A tryptophan on an exposed strand marked the binding site of the target, a MIP18 family-like domain-containing protein from Acidobacteriota. A second tryptophan lay on a nearby helix. All structures and binding outcomes described here were predicted by computation, and none was measured.

Target sequence: MLTEERVWEALATVMDPEIPFSIVDLGLVYGVWVLPPDAVKVQVTLTVRGCPLIHRITDDIREAVSRHTGAKQVAVEVVWDPPWNPAMASPEVQKRMGWA

Starting 87-residue minibinder: GSKPSRAEADELVRQLREFVARYGREVGITEADLEEAVSAIRRGEMSKDRVRAIMNNFRALKLGSPGAIPLIRNQIQSFLENYRAAQ

A model of the two together, with the target as the first chain:
């Protein structure tokens, strides 16, 4: 069933390709919309602008959300404003990475 | 567990109230929006992962990241849109 909860669960399985934490833990998920009956929009950013792996991560998001929720349409929007910074990550990520 | 603990929910509610009192007019979140979100959170209708995402945004704000303000607004608004559509 397509629910916001299942979308968030799917996103929590998606790992950043360079930093070994989920995009949720890194604070990269800027928005989640569930658009009935079967569409999802996810707004994300990346830790660096110009990341060469941008398509890998957007594909991973689409696949994970589709698999976990059965959504027929998953739109992934990459945004750069506000710019991400390490303060947006969870306390565990900040501690593990030496950012806090 | 896909639901937040009571302690997590209570802390989120406390921070949401403070946020809306300070920034609500500027970001377009009304007291009615706040009370709807608080009610939903207390009924366990916000996912644990979204609760944690918003809490991370609040920590960023306390660490001096003003970009957290529009992110918190966005989290509240998208949650309410999803919540209302599911009712």
């Amino acid at each position: 069933m397509l629910t916001e909860e299942r979308v968030w669960e799917a996103l929590a399985t998606v790992m950043d390709p360079e930093i070994p934490f989920s995009i949720v833990d890194l604070g990269l998920v800027y928005g989640v919309w569930v658009l009935p009956p079967d569409a999802v929009k996810v707004q994300v950013t990346l830790t660096v602008r110009g990341c060469p792996l941008i398509h890998r991560i957007t594909d991973d998001i689409r696949e994970a959300v589709s698999r976990h929720t059965g959504a027929k349409q998953v739109a992934v929007e990459v945004v750069w404003d506000p710019p991400w910074n390490p303060a947006m990550a969870s306390p565990e990520v900040q501690k593990r990475m030496g950012w806090a | 567990g896909s639901k937040p603990s009571r302690a997590e929910a209570d802390e989120l509610v406390r921070q949401l109230r403070e946020f809306v009192a300070r920034y609500g007019r500027e970001v377009g979140i009304t007291e009615a929006d706040l009370e709807e979100a608080v009610s939903a959170i207390r009924r366990g209708e916000m996912s644990k992962d979204r609760v944690r995402a918003i809490m991370n945004n609040f920590r960023a704000l306390k660490l001096g990241s003003p970009g957290a303000i529009p992110l918190i607004r966005n989290q509240i608004q998208s949650f309410l849109e999803n919540y209302r559509a599911a009712q």

Binder helix 4 lay along the target strand bearing W33, while binder helix 3 ran from target W8 to target residues A87 through P91. Each candidate was made by replacing binder residues in the current lead, initially the starting design.

## Candidate 1: S65N

S65N was evaluated for its effect on binding, and the prediction was neutral. Asparagine in this binder loop kept serine's hydrogen bond to target N85, suggesting that either small polar side chain could serve. Binder L63 lost contact with target A87, and the replacement was not retained.

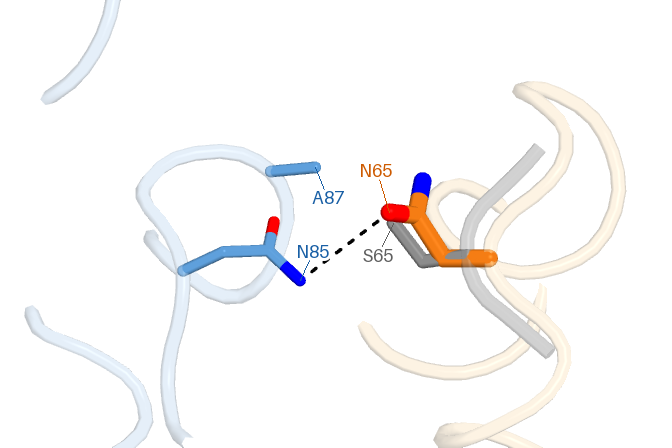
S65N, with the old side chain in gray, the new one in orange, and target N85 and A87 in blue. In every panel, a dashed line is a polar contact in that particular model; a bond that most other predictions lack is treated as absent in the text.

## Candidate 2: L63A and N82Q

The binder with L63A and N82Q was predicted to underperform the current lead by a wide margin. In the lead, L63 on helix 3 touched target A87, while N82 on helix 4 hydrogen-bonded to target E4 and the backbone of V32 and V34. The candidate could not be placed reliably, and neither replacement could be blamed individually.

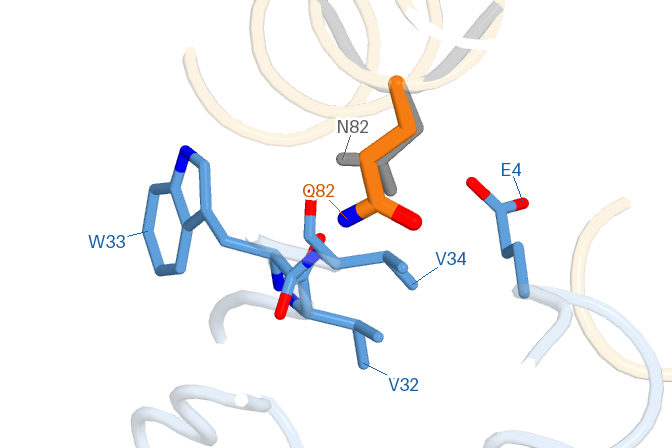
N82Q laid onto the earlier design's pose, beside target E4, V32, W33 and V34.

## Candidate 3: N82E

Carrying N82E, the binder formed a modelled interaction far weaker than that of the current lead, with no dependable pose. Glutamate is longer than asparagine and lacks its amide hydrogen-bond donor, so it probably could not reproduce the pairing with the target backbone. Its charge may also have repelled target E4.

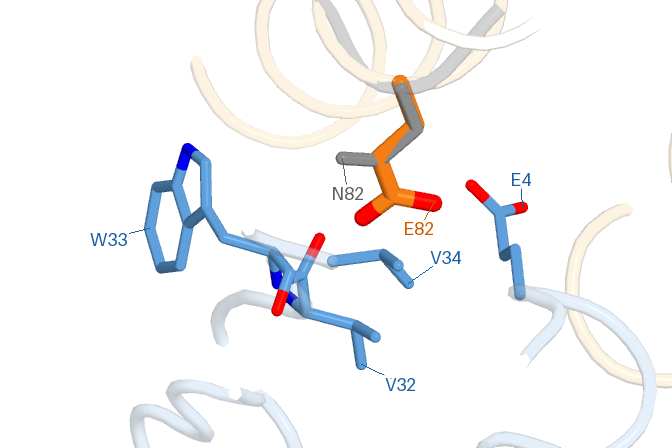
N82E superimposed on the earlier design's pose, with target E4, V32, W33 and V34.

## Candidate 4: A60M and S78F

Per the model, A60M with S78F probably lowered affinity sharply. In the lead, A60 on helix 3 rested against target A87 and M88, and S78 on helix 4 against target W33. No reliable complex emerged, so crowding by either larger side chain remained only a possible explanation.

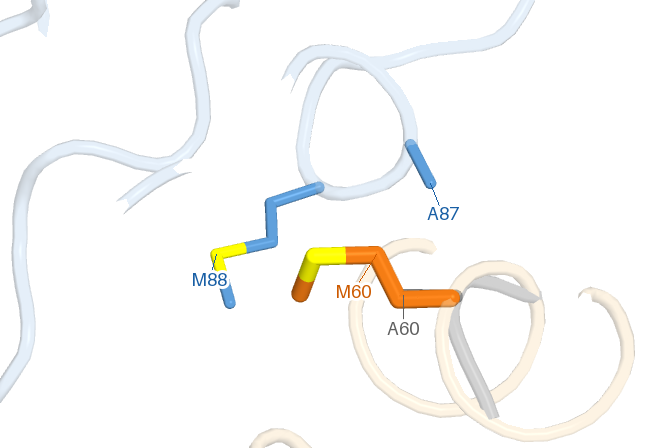
A60M laid onto the earlier design's pose, near target A87 and M88.

## Candidate 5: S78Y and E81W

S78Y and E81W were assessed together, and the binding prediction was strongly unfavorable. Both helix 4 positions had met target W33, the serine through packing and the glutamate through a hydrogen bond. The candidate's placement was uncertain, but two aromatic side chains may have been too bulky beside that indole ring.

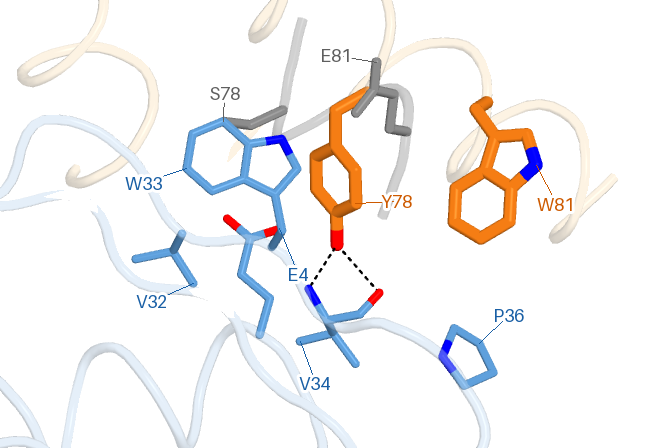
S78Y and E81W with target E4, V32, W33, V34 and P36.

## Candidate 6: R59V and S78I

The binder with R59V and S78I roughly matched the current lead in predicted binding and was not retained. Isoleucine preserved the contact with target W33, whereas valine on helix 3 no longer reached target P91. Binder N74 also lost its hydrogen bond to target Q43, suggesting that these lost contacts were dispensable or compensated.

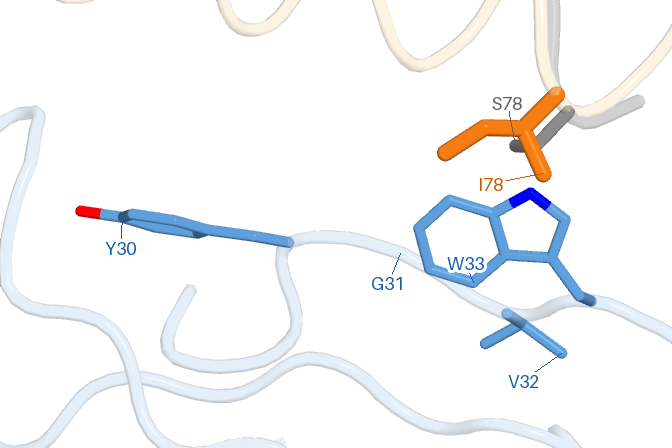
S78I beside target Y30, G31, V32 and W33.

## Candidate 7: R50L and S78V

With R50L and S78V, the computed interaction was about as strong as that of the current lead, which stood. Leucine on helix 3 touched target E4 and W8 but gave up arginine's salt bridge to E4 and hydrogen bond to the V32 backbone. Valine still met target W33. Target E4 exchanged its hydrogen bond with binder N82 for one with binder S47, perhaps offsetting some of the loss.

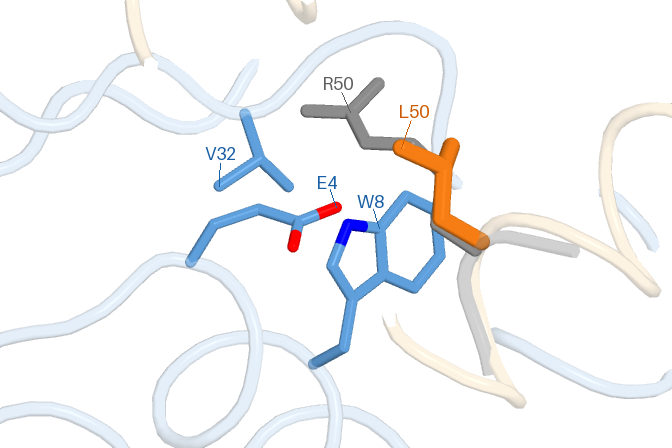
R50L with target E4, W8 and V32.

## Candidate 8: G1S and L63Q

According to the model, G1S with L63Q probably raised affinity, and this candidate became the current lead. The binder's first residue made no lasting target contact in either form, and glutamine on helix 3 touched target A87 as leucine had. The contacts therefore did not explain the gain or assign it to either replacement.

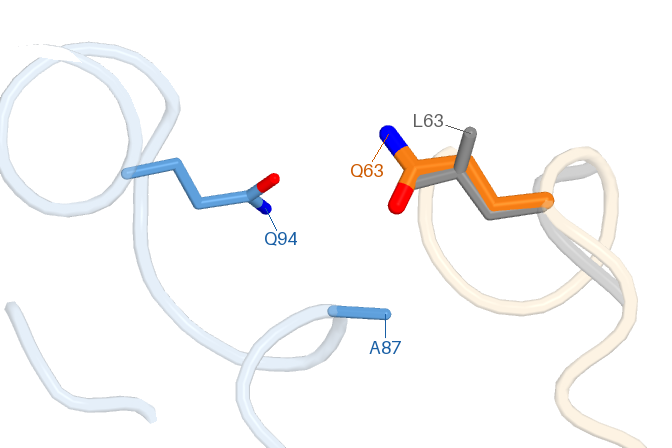
L63Q near target A87 and Q94.

## Candidate 9: S78Q and N82Q

S78Q with N82Q was evaluated, and the predicted effect on binding was highly unfavorable. Binder Q78 added contact with target G31 and a hydrogen bond to the V32 backbone, while binder Q82 lost its own bond to that backbone. Binder N74 released target W33 and the Y30 backbone. The longer amides plausibly disturbed the fit of helix 4 along the strand.

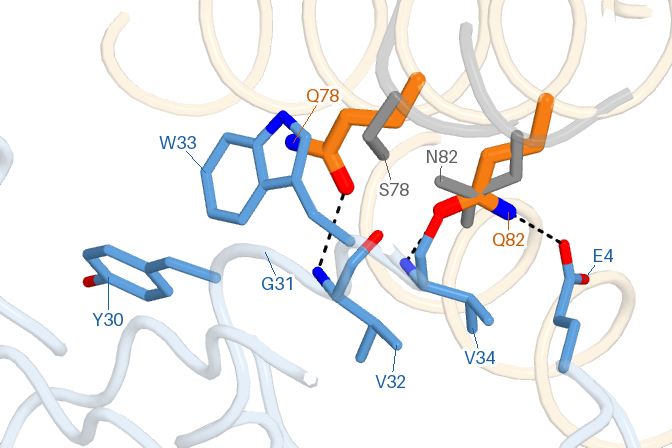
N82Q and S78Q with target E4 and Y30 through V34.

## Candidate 10: A9I and R25P

The binder with A9I and R25P was expected to bind about as well as the current lead and was set aside. Neither helix 1 position engaged the target steadily, before or after. Elsewhere, binder A85 gained contact with target P36, while binder Q63 and S65 lost their interactions with target A87 and N85, respectively.

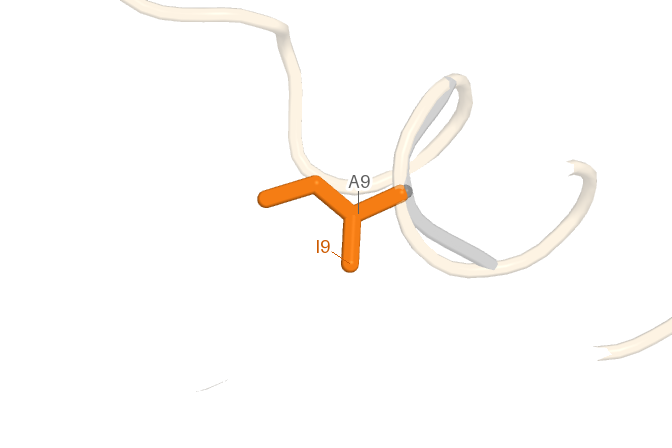
A9I, with no target residue close enough to be drawn.

## Candidate 11: D49L

Carrying D49L, the binder formed a stronger predicted interaction than the current lead and succeeded it. Aspartate on helix 3 had touched target W8, and leucine reached both W8 and E9. A nonpolar side chain probably suited the indole better, and it also removed a negative charge from the vicinity of target E4, E5 and E9.

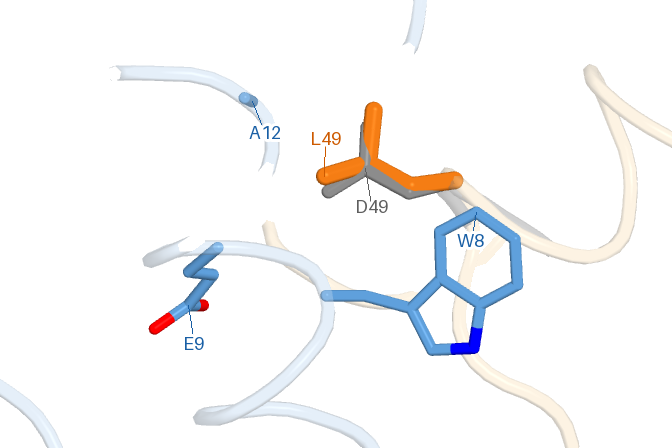
D49L beside target W8, E9 and A12.

## Candidate 12: S65T

Per the model, S65T probably left affinity about the same, and it was not carried forward. The loop serine had only grazed target N85 and A87 in the current lead. Threonine, larger by a methyl group, settled against target N85 without evident benefit.

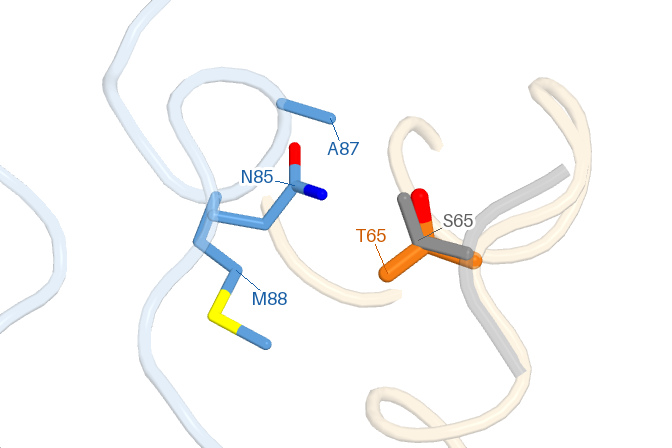
S65T with target N85, A87 and M88.

## Candidate 13: A60F and N82D

A60F and N82D were examined together, and the computed call was strongly unfavorable. The binder shifted, with phenylalanine contacting target Y30, P82 and M88 where alanine had met A87 and M88. Aspartate lost asparagine's hydrogen bonds and merely brushed target T3, E4 and E5. Loss of the amide was a likely cause, given N82E, although A60F may have contributed.

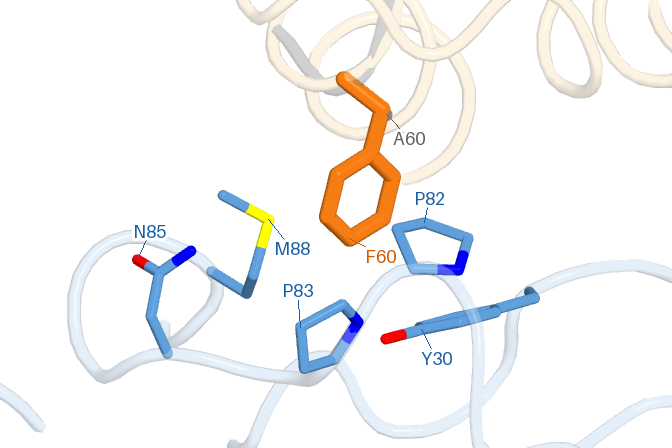
A60F with the old binder laid onto the new pose, near target Y30, P82 and M88.

## Candidate 14: N56M and G67V

The binder with N56M and G67V was predicted to perform much like the current lead, which was kept. Methionine on helix 3 extended the contact with target S90 to D25 and A89. Valine on helix 4 rested on target P82 and M88, which glycine had scarcely reached, and binder R52 gained a salt bridge to target D25. The broader interface brought no clear advantage.

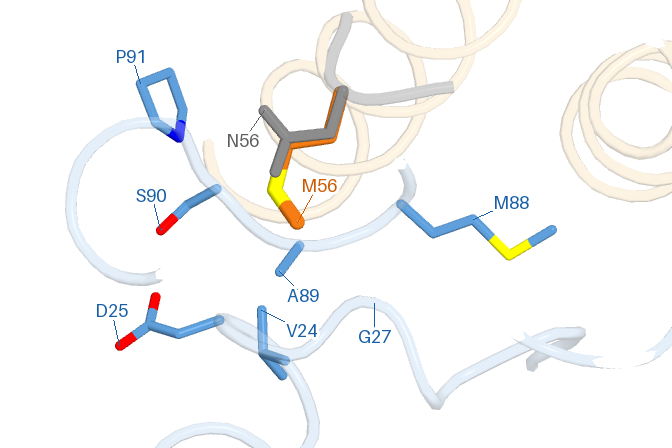
N56M among target residues including D25, A89 and S90.

## Candidate 15: A53K and R59K

With A53K and R59K, the modelled interaction was far weaker than that of the current lead. These helix 3 positions had contacted target W8 and P91, respectively, and the candidate had no trustworthy pose. Because position 59 had earlier accepted valine, a long, charged side chain beside target W8 was the likelier, though unproven, cause.

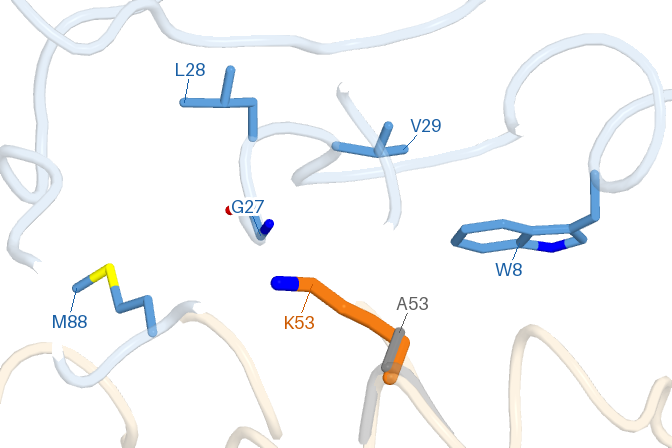
A53K with target W8, G27, L28, V29 and M88.

## Candidate 16: S47V and A60L

The model indicated that S47V with A60L probably had little effect on affinity, and neither was retained. The loop valine kept contact with target E5 and W8, and leucine with target A87 and M88. Binder N56 and R59 gained hydrogen bonds to the target backbone, possibly balanced by lost packing of binder N56 and L71 against target S90 and M88.

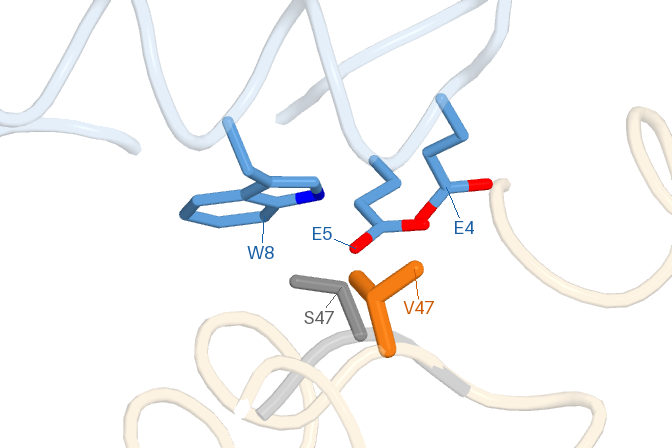
S47V beside target E4, E5 and W8.

## Candidate 17: A53V and F58Y

A53V with F58Y was evaluated, and the binding prediction was favorable, making this the current lead. On helix 3, valine kept alanine's contact with target W8 and may have covered the ring more fully, while position 58 had no stable target contact in either form. Binder Q75 gained a hydrogen bond to the target Y30 backbone, although binder S47 and A60 lost contact with target E5 and M88. The two contributions were not separated.

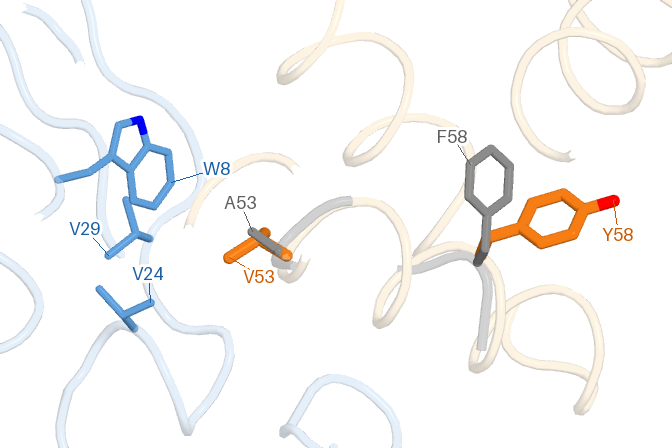
A53V and F58Y with target W8, V24 and V29.

## Candidate 18: L71M

The binder with L71M was predicted to underperform the current lead. Methionine on helix 4 contacted target Y30, P82 and M88 just as leucine had, but binder N74 lost its hydrogen bond to the target Y30 backbone. Branched leucine may have seated the helix better than flexible methionine.

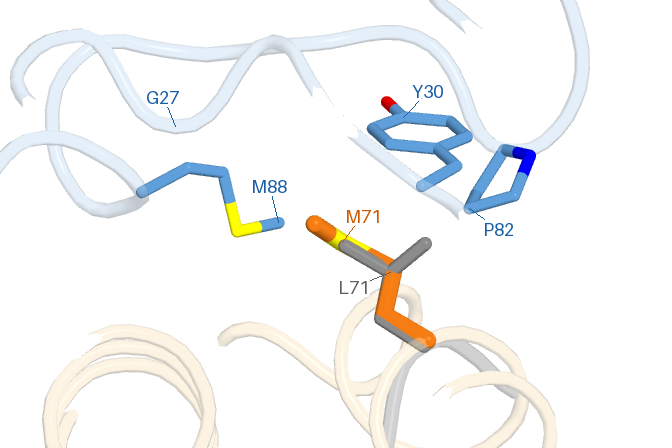
L71M with target G27, Y30, P82 and M88.

## Final design and target preferences

Candidate 17 was the best overall. It carried G1S, D49L, A53V, F58Y and L63Q, had a confidently modelled interface, and ranked far above the starting design in predicted binding.

Final sequence: SSKPSRAEADELVRQLREFVARYGREVGITEADLEEAVSAIRRGEMSKLRVRVIMNNYRALKQGSPGAIPLIRNQIQSFLENYRAAQ

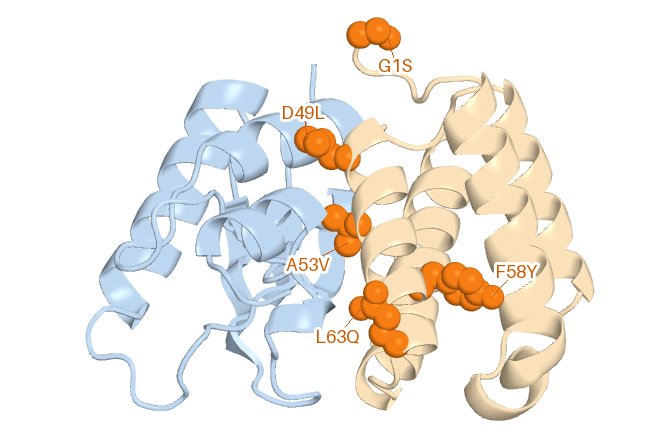
The final complex, with the target in pale blue, the binder in pale orange, and side chains that differ from the start as orange spheres.

On binder helix 4, the predictions favored asparagine at position 82, whose short amide paired with the backbone of target V32 and V34. Every candidate that replaced it fared far worse, although only N82E was tested alone. Leucine was preferred to methionine at binder position 71, against target Y30, P82 and M88. Binder N74 and Q75, never varied, supplied further backbone hydrogen bonds. Facing target W33, binder position 78 accepted serine, valine or isoleucine, whereas aromatics and glutamine appeared only in strongly disfavored pairs.

On binder helix 3, the predictions favored modest nonpolar side chains around target W8, namely leucine at position 49 and, with F58Y alongside, valine at 53. Binder position 60 tolerated leucine, and changes at 47, 50, 56, 65 and 67 made little difference in the combinations tried. Overall, the predictions favored covering target W8 and preserving the hydrogen bonds to the target strand, while avoiding acidic residues at binder positions 49 and 82 and, less certainly, lysine at 53 and aromatic bulk at 78.